# A minibinder against a Desulfobacteraceae response regulator

The target was a response regulator from unclassified Desulfobacteraceae, possibly a single domain of the protein.

Target sequence: MKKIKVMLVDDEEEFVTTLSERIKMRNFSSSVAFNGEQALQIVNDQVPDIMILDLKMPGIDGMEVLRRVKKAYPKVQVIILTGHGSEKDKKEALSLGAFGYLQKPVQIDELIRHIVKAHGAVADDT

Starting design: MTFEELVDALLEIEDIDDPDEMEEYAKEIFREFLKDNPENRDLVRRFERKFLRIIRFYREVRGEGGEEAREEFKRKYRTLLSLLELILQ

The two are predicted to dock like this:
């Protein structure tokens, strides 16, 4: 039985580490990055199944991370989880290949459902 | 007041224009929640201080920061609300 590998990218450290702990409790593998550069380095080292990605971060923003990850690793499913975003941001993220777009706050059970759906969508494509 | 009602009420605060009014309502909302949930007093007081700090900072910067200050406020506010939801569930 293999665990779905979830990578969490968000510059709010207390939030992202707490979310990682809750995801691990649901029998997922979880890793965290606190900025876009760190996220890209970790992806190159260990490719995740799912990336949960905040859009607004200092330095390399989430939209740029999304573009690079989908170009280099098209099987990685990216779900945006952001605190504030426009309809334009949502359309751009989806056009770049994000599987989903979620606004904070989101309940953990809803996030888990999106993760499972995103993972299953990769299987259906094959 | 239930946990779900707390989250909904705090979400409505972010749409208020006046940060003094935001602060007044936030204090009232947390007070009402504590009446029914006294076992969470220390955690709730910690989060109340965090929410008030964000509101007070926005009050300080909104005149010079304009729309960017408002957007940054919303991002920080919603992330803190998400953290509260994770911890209280």

The 89-residue minibinder met the target mainly through its fourth helix. Binder Leu83 and Leu86 lay against target Phe15 and Thr18, Leu81 and Ser82 against target Pro105, and Glu71 against target His84. Binder Arg46 and Lys50 formed salt bridges with target Glu14, and Lys76 formed one with target Glu12.

All structures and outcomes here were computed, and none came from an assay. Each round was compared with the current lead, the best design up to that point. Mutations always refer to the binder.

## The His84 edge and the Phe15 patch

Round 1 raised a flag on p.Glu71Asp with p.Lys74Ile: a predicted affinity gain. The shorter Asp71 added a hydrogen bond to target His84, and Ile74 packed against that ring, which lysine had only grazed. Binder Arg78 traded its hydrogen bond to the target Lys104 backbone for bonds to the Gly83 backbone and Gln103, while binder Arg46 lost its salt bridge. A closer fit around His84 may explain the gain, though neither mutation was tested alone. The pair became the current lead.

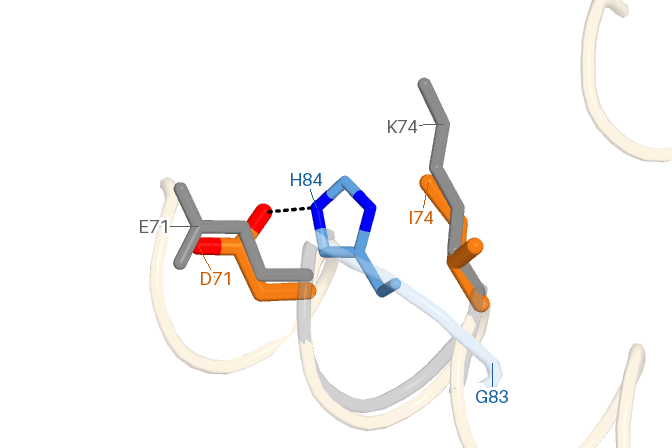
p.Glu71Asp and p.Lys74Ile beside target Gly83 and His84, with old side chains gray, new ones orange and target residues blue. In every panel, a dashed line is a polar contact in that particular model; only those that persist from model to model count as bonds in the text.

In round 2, p.Ser82Ala with p.Leu86Phe was worth a look, because it impaired predicted binding. Ala82 kept serine's neighbors and added target Lys104. Phe86 reached target Val106 but left Thr18, suggesting that a flat ring fitted this patch less well than leucine, although the loss of the serine hydroxyl could also have mattered.

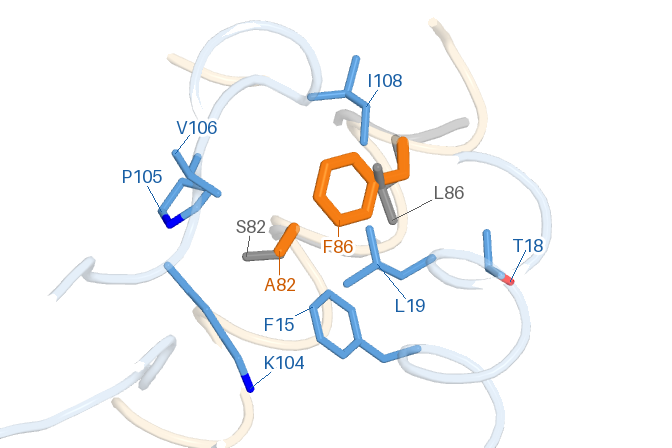
p.Leu86Phe and p.Ser82Ala among target Phe15, Thr18, Leu19, Lys104, Pro105, Val106 and Ile108.

## Around Gly83 and Lys104

Round 3 assessed p.Arg78Gln, and the variant was predicted to bind less strongly than the current lead. Glutamine still packed against target Gly83 and Lys104 but made neither of arginine's hydrogen bonds, the likely cost. Binder Leu11 picked up target Pro105, a contact that recurred in several later variants whatever their outcome.

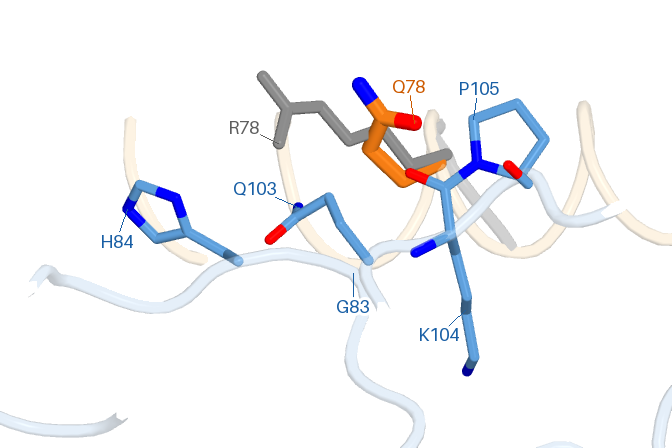
p.Arg78Gln near target Gly83, His84, Gln103, Lys104 and Pro105.

In round 4, the p.Asp71Pro and p.Thr79Pro variant lost much of its predicted affinity. No reliable bound arrangement emerged. Asp71 had hydrogen-bonded to target His84, and Thr79 to target Lys104 while resting on Glu12 and Phe15. Proline lacks both a polar side chain and a backbone NH, so two of them probably disrupted the binding helix as well as those bonds.

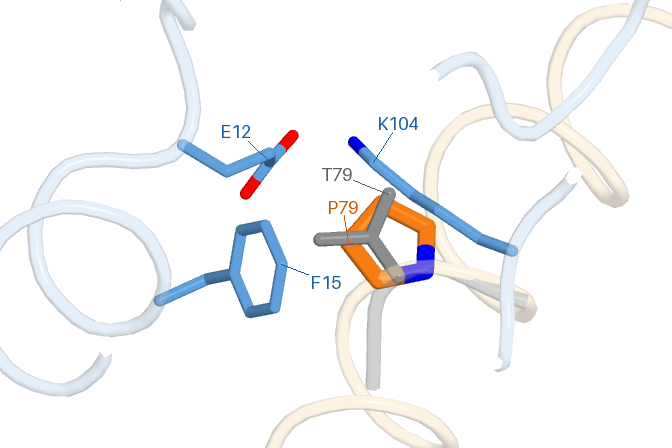
p.Thr79Pro with target Glu12, Phe15 and Lys104.

Round 5 combined p.Arg78Tyr, p.Ser82Tyr and p.Leu83Met, which rendered the binder far less potent in the prediction. Tyr78 lost both of arginine's hydrogen bonds, and Met83 lost target Thr18. Tyr82 touched more of the target than serine had and bonded to the Val106 backbone, but these additions did not rescue the combination.

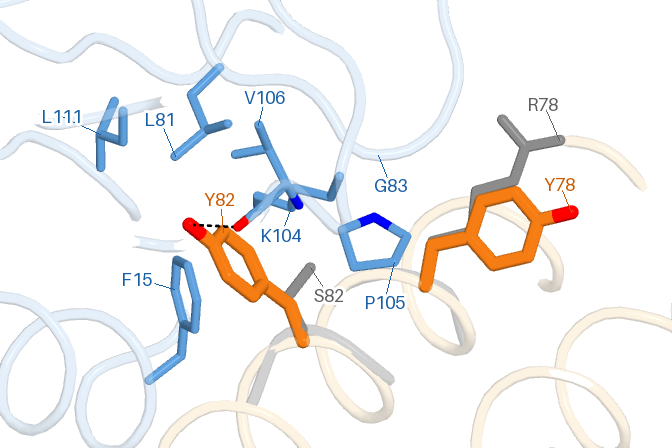
p.Ser82Tyr and p.Arg78Tyr with target Phe15, Leu81, Gly83, Lys104, Pro105, Val106 and Leu111.

In round 6, the predicted effect of p.Arg78Pro on affinity was strongly detrimental. Like glutamine, proline kept the packing and dropped the hydrogen bonds. Binder Asp71 also came away from target His84, hinting that the helix was distorted well beyond the mutated position.

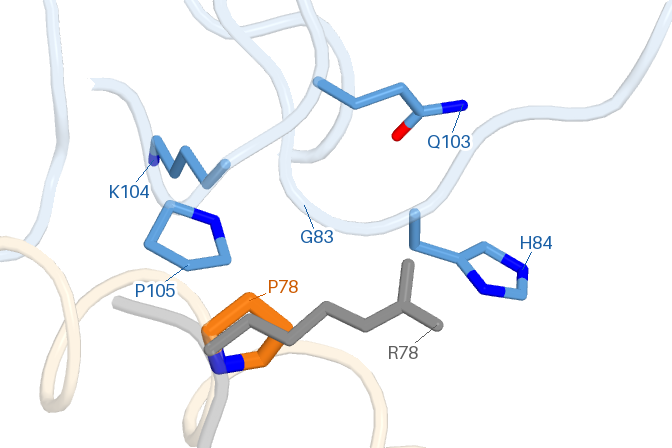
p.Arg78Pro near target Gly83, His84, Gln103, Lys104 and Pro105.

## The Pro105 loop and the Thr18 helix

Round 7 flagged p.Glu85Tyr as a possible no-op for predicted affinity. Tyrosine retained a hydrogen bond to target Gln107 and spread over Pro105 and Val106. The position seemed to tolerate a ring without profiting from it, and the current lead stayed.

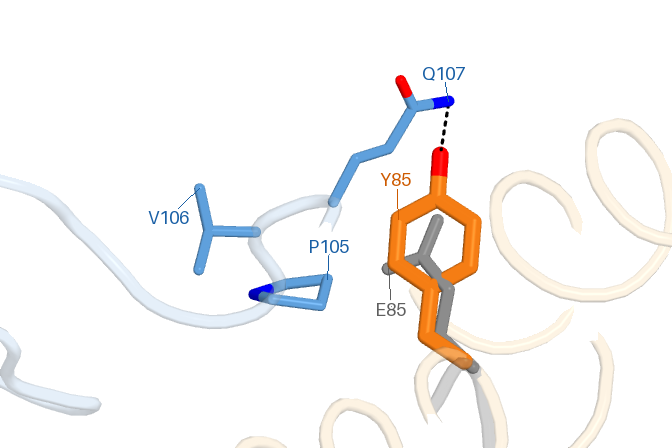
p.Glu85Tyr beside target Pro105, Val106 and Gln107.

Round 8's p.Leu83Ile, p.Glu85Arg and p.Gln89Phe merited a look, as together they weakened modelled binding. Ile83, which branches closer to the backbone than leucine, no longer reached target Thr18. Arg85 hydrogen-bonded to the target Pro105 backbone instead of Gln107, and Phe89 made a backbone hydrogen bond to target Arg22, which glutamine had only brushed. The lost Thr18 packing was a plausible cause, but was not isolated.

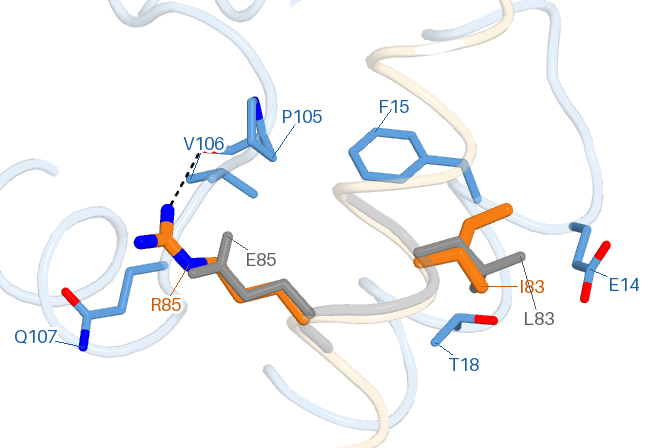
p.Leu83Ile and p.Glu85Arg with target Glu14, Phe15, Thr18, Pro105, Val106 and Gln107.

Round 9 examined p.Leu83Ala with p.Leu86Arg, and this variant was expected to bind far less strongly than the current lead. It could not be placed on the target with confidence. The two leucines had covered target Phe15 and Thr18, with Leu86 also reaching Leu19 and Ile108. Alanine probably left a gap, while arginine would have brought charge into a greasy patch near target Arg22.

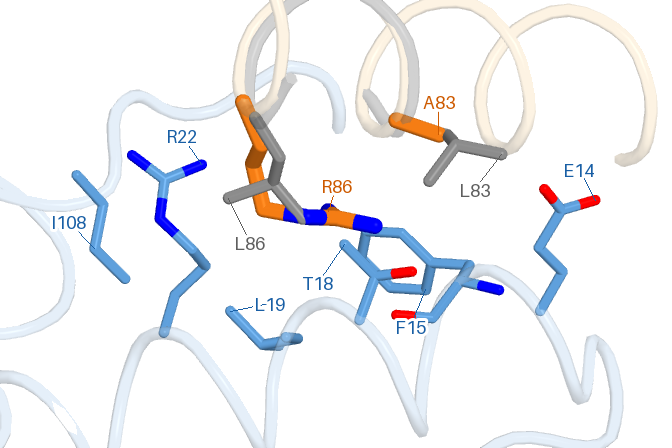
p.Leu86Arg and p.Leu83Ala, laid onto the earlier design's pose, with target Glu14, Phe15, Thr18, Leu19, Arg22 and Ile108.

## Along the fourth helix and away from the interface

In round 10, the variant carrying p.Ile74Asn, p.Arg78Asn and p.Glu85Tyr gained predicted affinity. Asn74 still packed against target His84. Asn78 gave up target Gln103 but kept the hydrogen bond to the Gly83 backbone, which glutamine, tyrosine and proline had all lost. Tyr85 lay on target Pro105 and Gln107 without a hydrogen bond, and binder Leu11 touched Pro105. Since p.Glu85Tyr alone had changed little, the asparagines may have mattered more, though the contacts did not clearly explain the gain. All three mutations were carried forward.

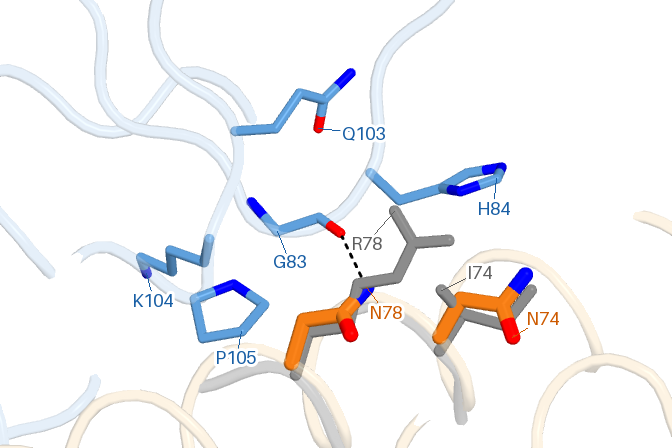
p.Arg78Asn and p.Ile74Asn near target Gly83, His84, Gln103, Lys104 and Pro105.

Round 11 indicated that p.Leu86Tyr may render the binder less potent, with predicted binding below the current lead's. Tyrosine added a hydrogen bond to the target Val106 backbone but, like phenylalanine, lost Thr18. This single change supported the idea that leucine's shape suited the patch better than an aromatic ring.

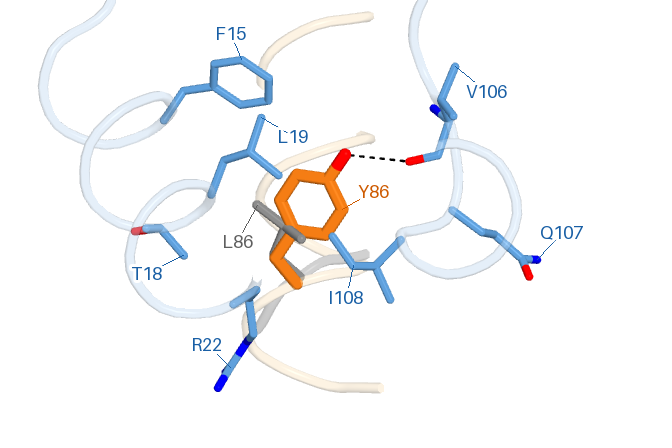
p.Leu86Tyr among target Phe15, Thr18, Leu19, Arg22, Val106, Gln107 and Ile108.

In round 12, the computed effect of p.Ile55Val on affinity was detrimental. Neither side chain at this third-helix position made lasting contact with the target, and binder Arg46 even regained its salt bridge to target Glu14. The contacts did not explain the loss; looser packing within the binder was one possibility.

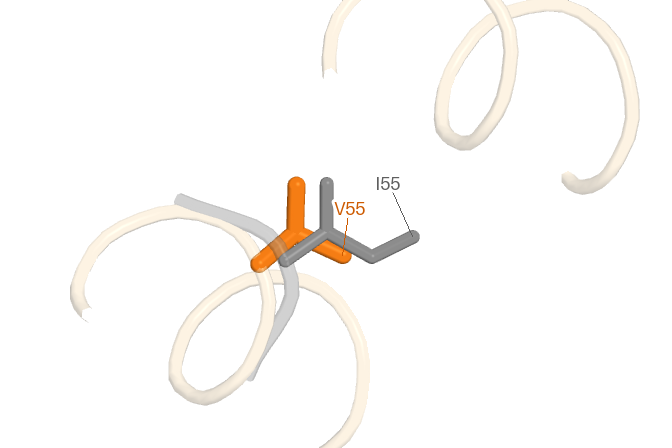
p.Ile55Val, with no target residue near enough to be drawn.

Round 13 put a flag on p.Asn74Leu, p.Leu81Met and p.Leu83Val: a large predicted affinity loss. Leu74 and Met81 kept their partners, target His84 and Pro105, and binder Tyr85 gained a hydrogen bond to target Gln107. Val83 fell short of target Thr18, echoing isoleucine and methionine, although again it shared the result with other mutations.

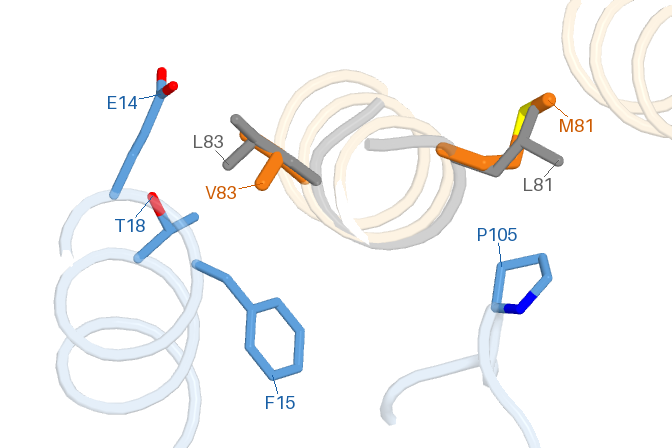
p.Leu83Val and p.Leu81Met with target Glu14, Phe15, Thr18 and Pro105.

In round 14, p.Ser82Thr was worth a look, because it improved predicted binding. Threonine kept target Phe15 and Pro105, added packing on Val106 and hydrogen-bonded to that residue's backbone. Its extra methyl group may have filled space and oriented the hydroxyl. Tyrosine had reached the same backbone in a much poorer combination, so compactness may also have counted. This variant became the current lead.

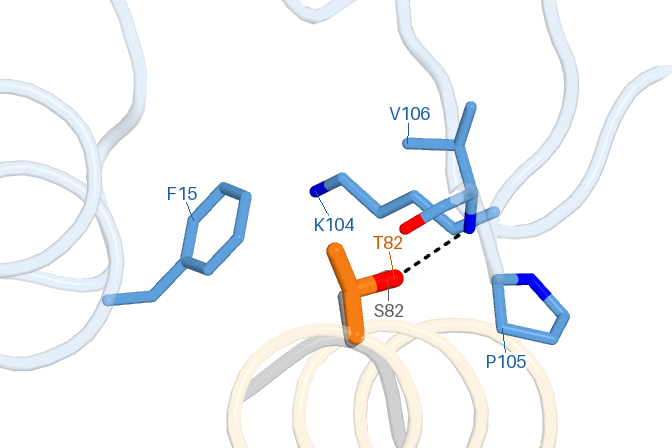
p.Ser82Thr beside target Phe15, Lys104, Pro105 and Val106.

## The rim of the interface

Round 15 assessed p.Leu11Ala, p.Asp71Val and p.Lys76His, and the variant bound far less strongly than the current lead in the prediction. Ala11 let go of target Pro105, Val71 could not hydrogen-bond to target His84, and His76 reduced the salt bridge with target Glu12 to a hydrogen bond. Binder Asn74 and Arg75 also left His84, and binder Ile87 left Thr18. A new salt bridge from binder Arg75 to target Asp11 apparently could not offset these scattered losses.

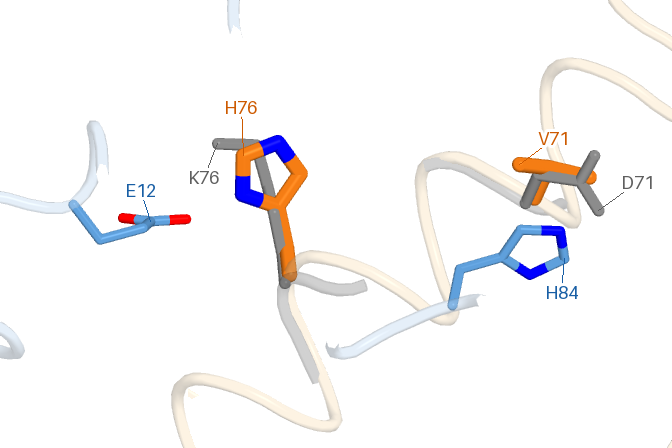
p.Asp71Val and p.Lys76His with target Glu12 and His84.

In round 16, the p.Leu11Val and p.Ile29Val variant lost predicted affinity. The shorter Val11 only skimmed target Pro105, though binder Tyr85 gained target Val106. Position 29 had no lasting target contact before or after. Either the reduced reach or looser internal packing could have been responsible.

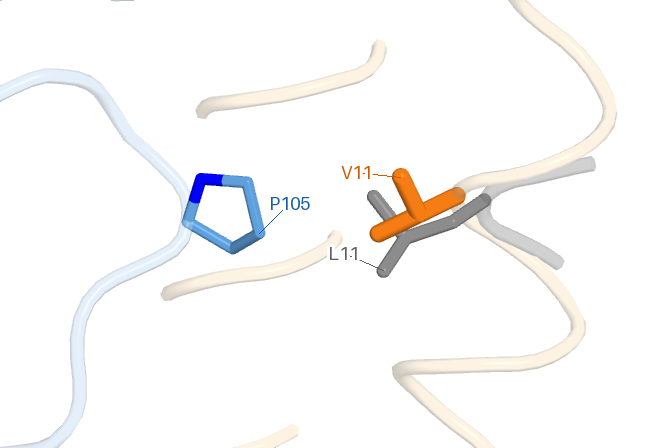
p.Leu11Val beside target Pro105.

Round 17's p.Asp15Glu, p.Glu68Ala and p.Asn74Ile left the binder about equally potent in the prediction. Binder positions 15 and 68 stayed clear of the target, and Ile74 packed against target His84 as asparagine had. Position 74 appeared to accept either side chain, and the current lead was retained.

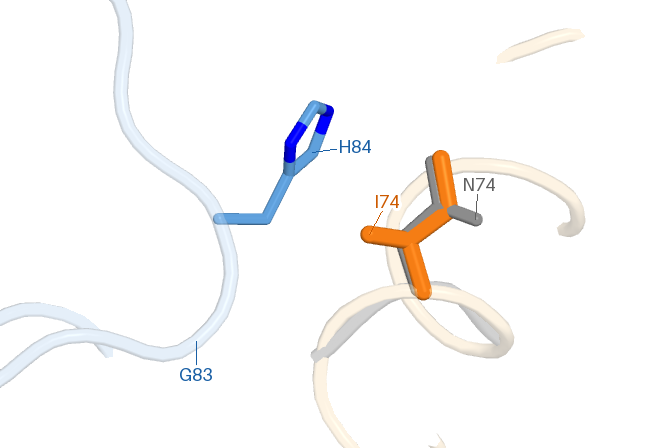
p.Asn74Ile beside target Gly83 and His84.

## What the target wants from a binder

The best design came from round 14. It carried p.Glu71Asp, p.Lys74Asn, p.Arg78Asn, p.Ser82Thr and p.Glu85Tyr, had a confidently modelled interface, and was predicted to bind far better than the starting design.

Final design: MTFEELVDALLEIEDIDDPDEMEEYAKEIFREFLKDNPENRDLVRRFERKFLRIIRFYREVRGEGGEEARDEFNRKYNTLLTLLYLILQ

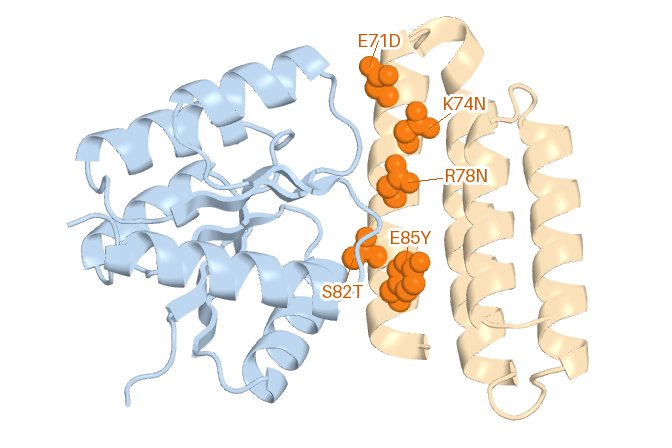
The whole final complex, with the target pale blue, the binder pale orange and side chains that differ from the start as orange spheres.

The predictions favored an unbroken helix with leucines at binder positions 83 and 86, covering target Phe15 and Thr18. Every replacement there fared worse, although only p.Leu86Tyr was tested alone. Around these leucines, they favored compact polar side chains that made hydrogen bonds: Asp71 to target His84, Asn78 to the Gly83 backbone and Thr82 to the Val106 backbone. Binder Thr79 kept its bond to target Lys104, Lys50 and Lys76 paired with target Glu14 and Glu12, and Leu11 and Leu81 rested on target Pro105. Positions 74 and 85 seemed more permissive.

The predictions disfavored prolines in the binding helix, rings or charge at position 86, and side chains at 78 that lost the bond to target Gly83. They also argued against trimming hydrophobic residues such as binder Ile55, even away from the interface.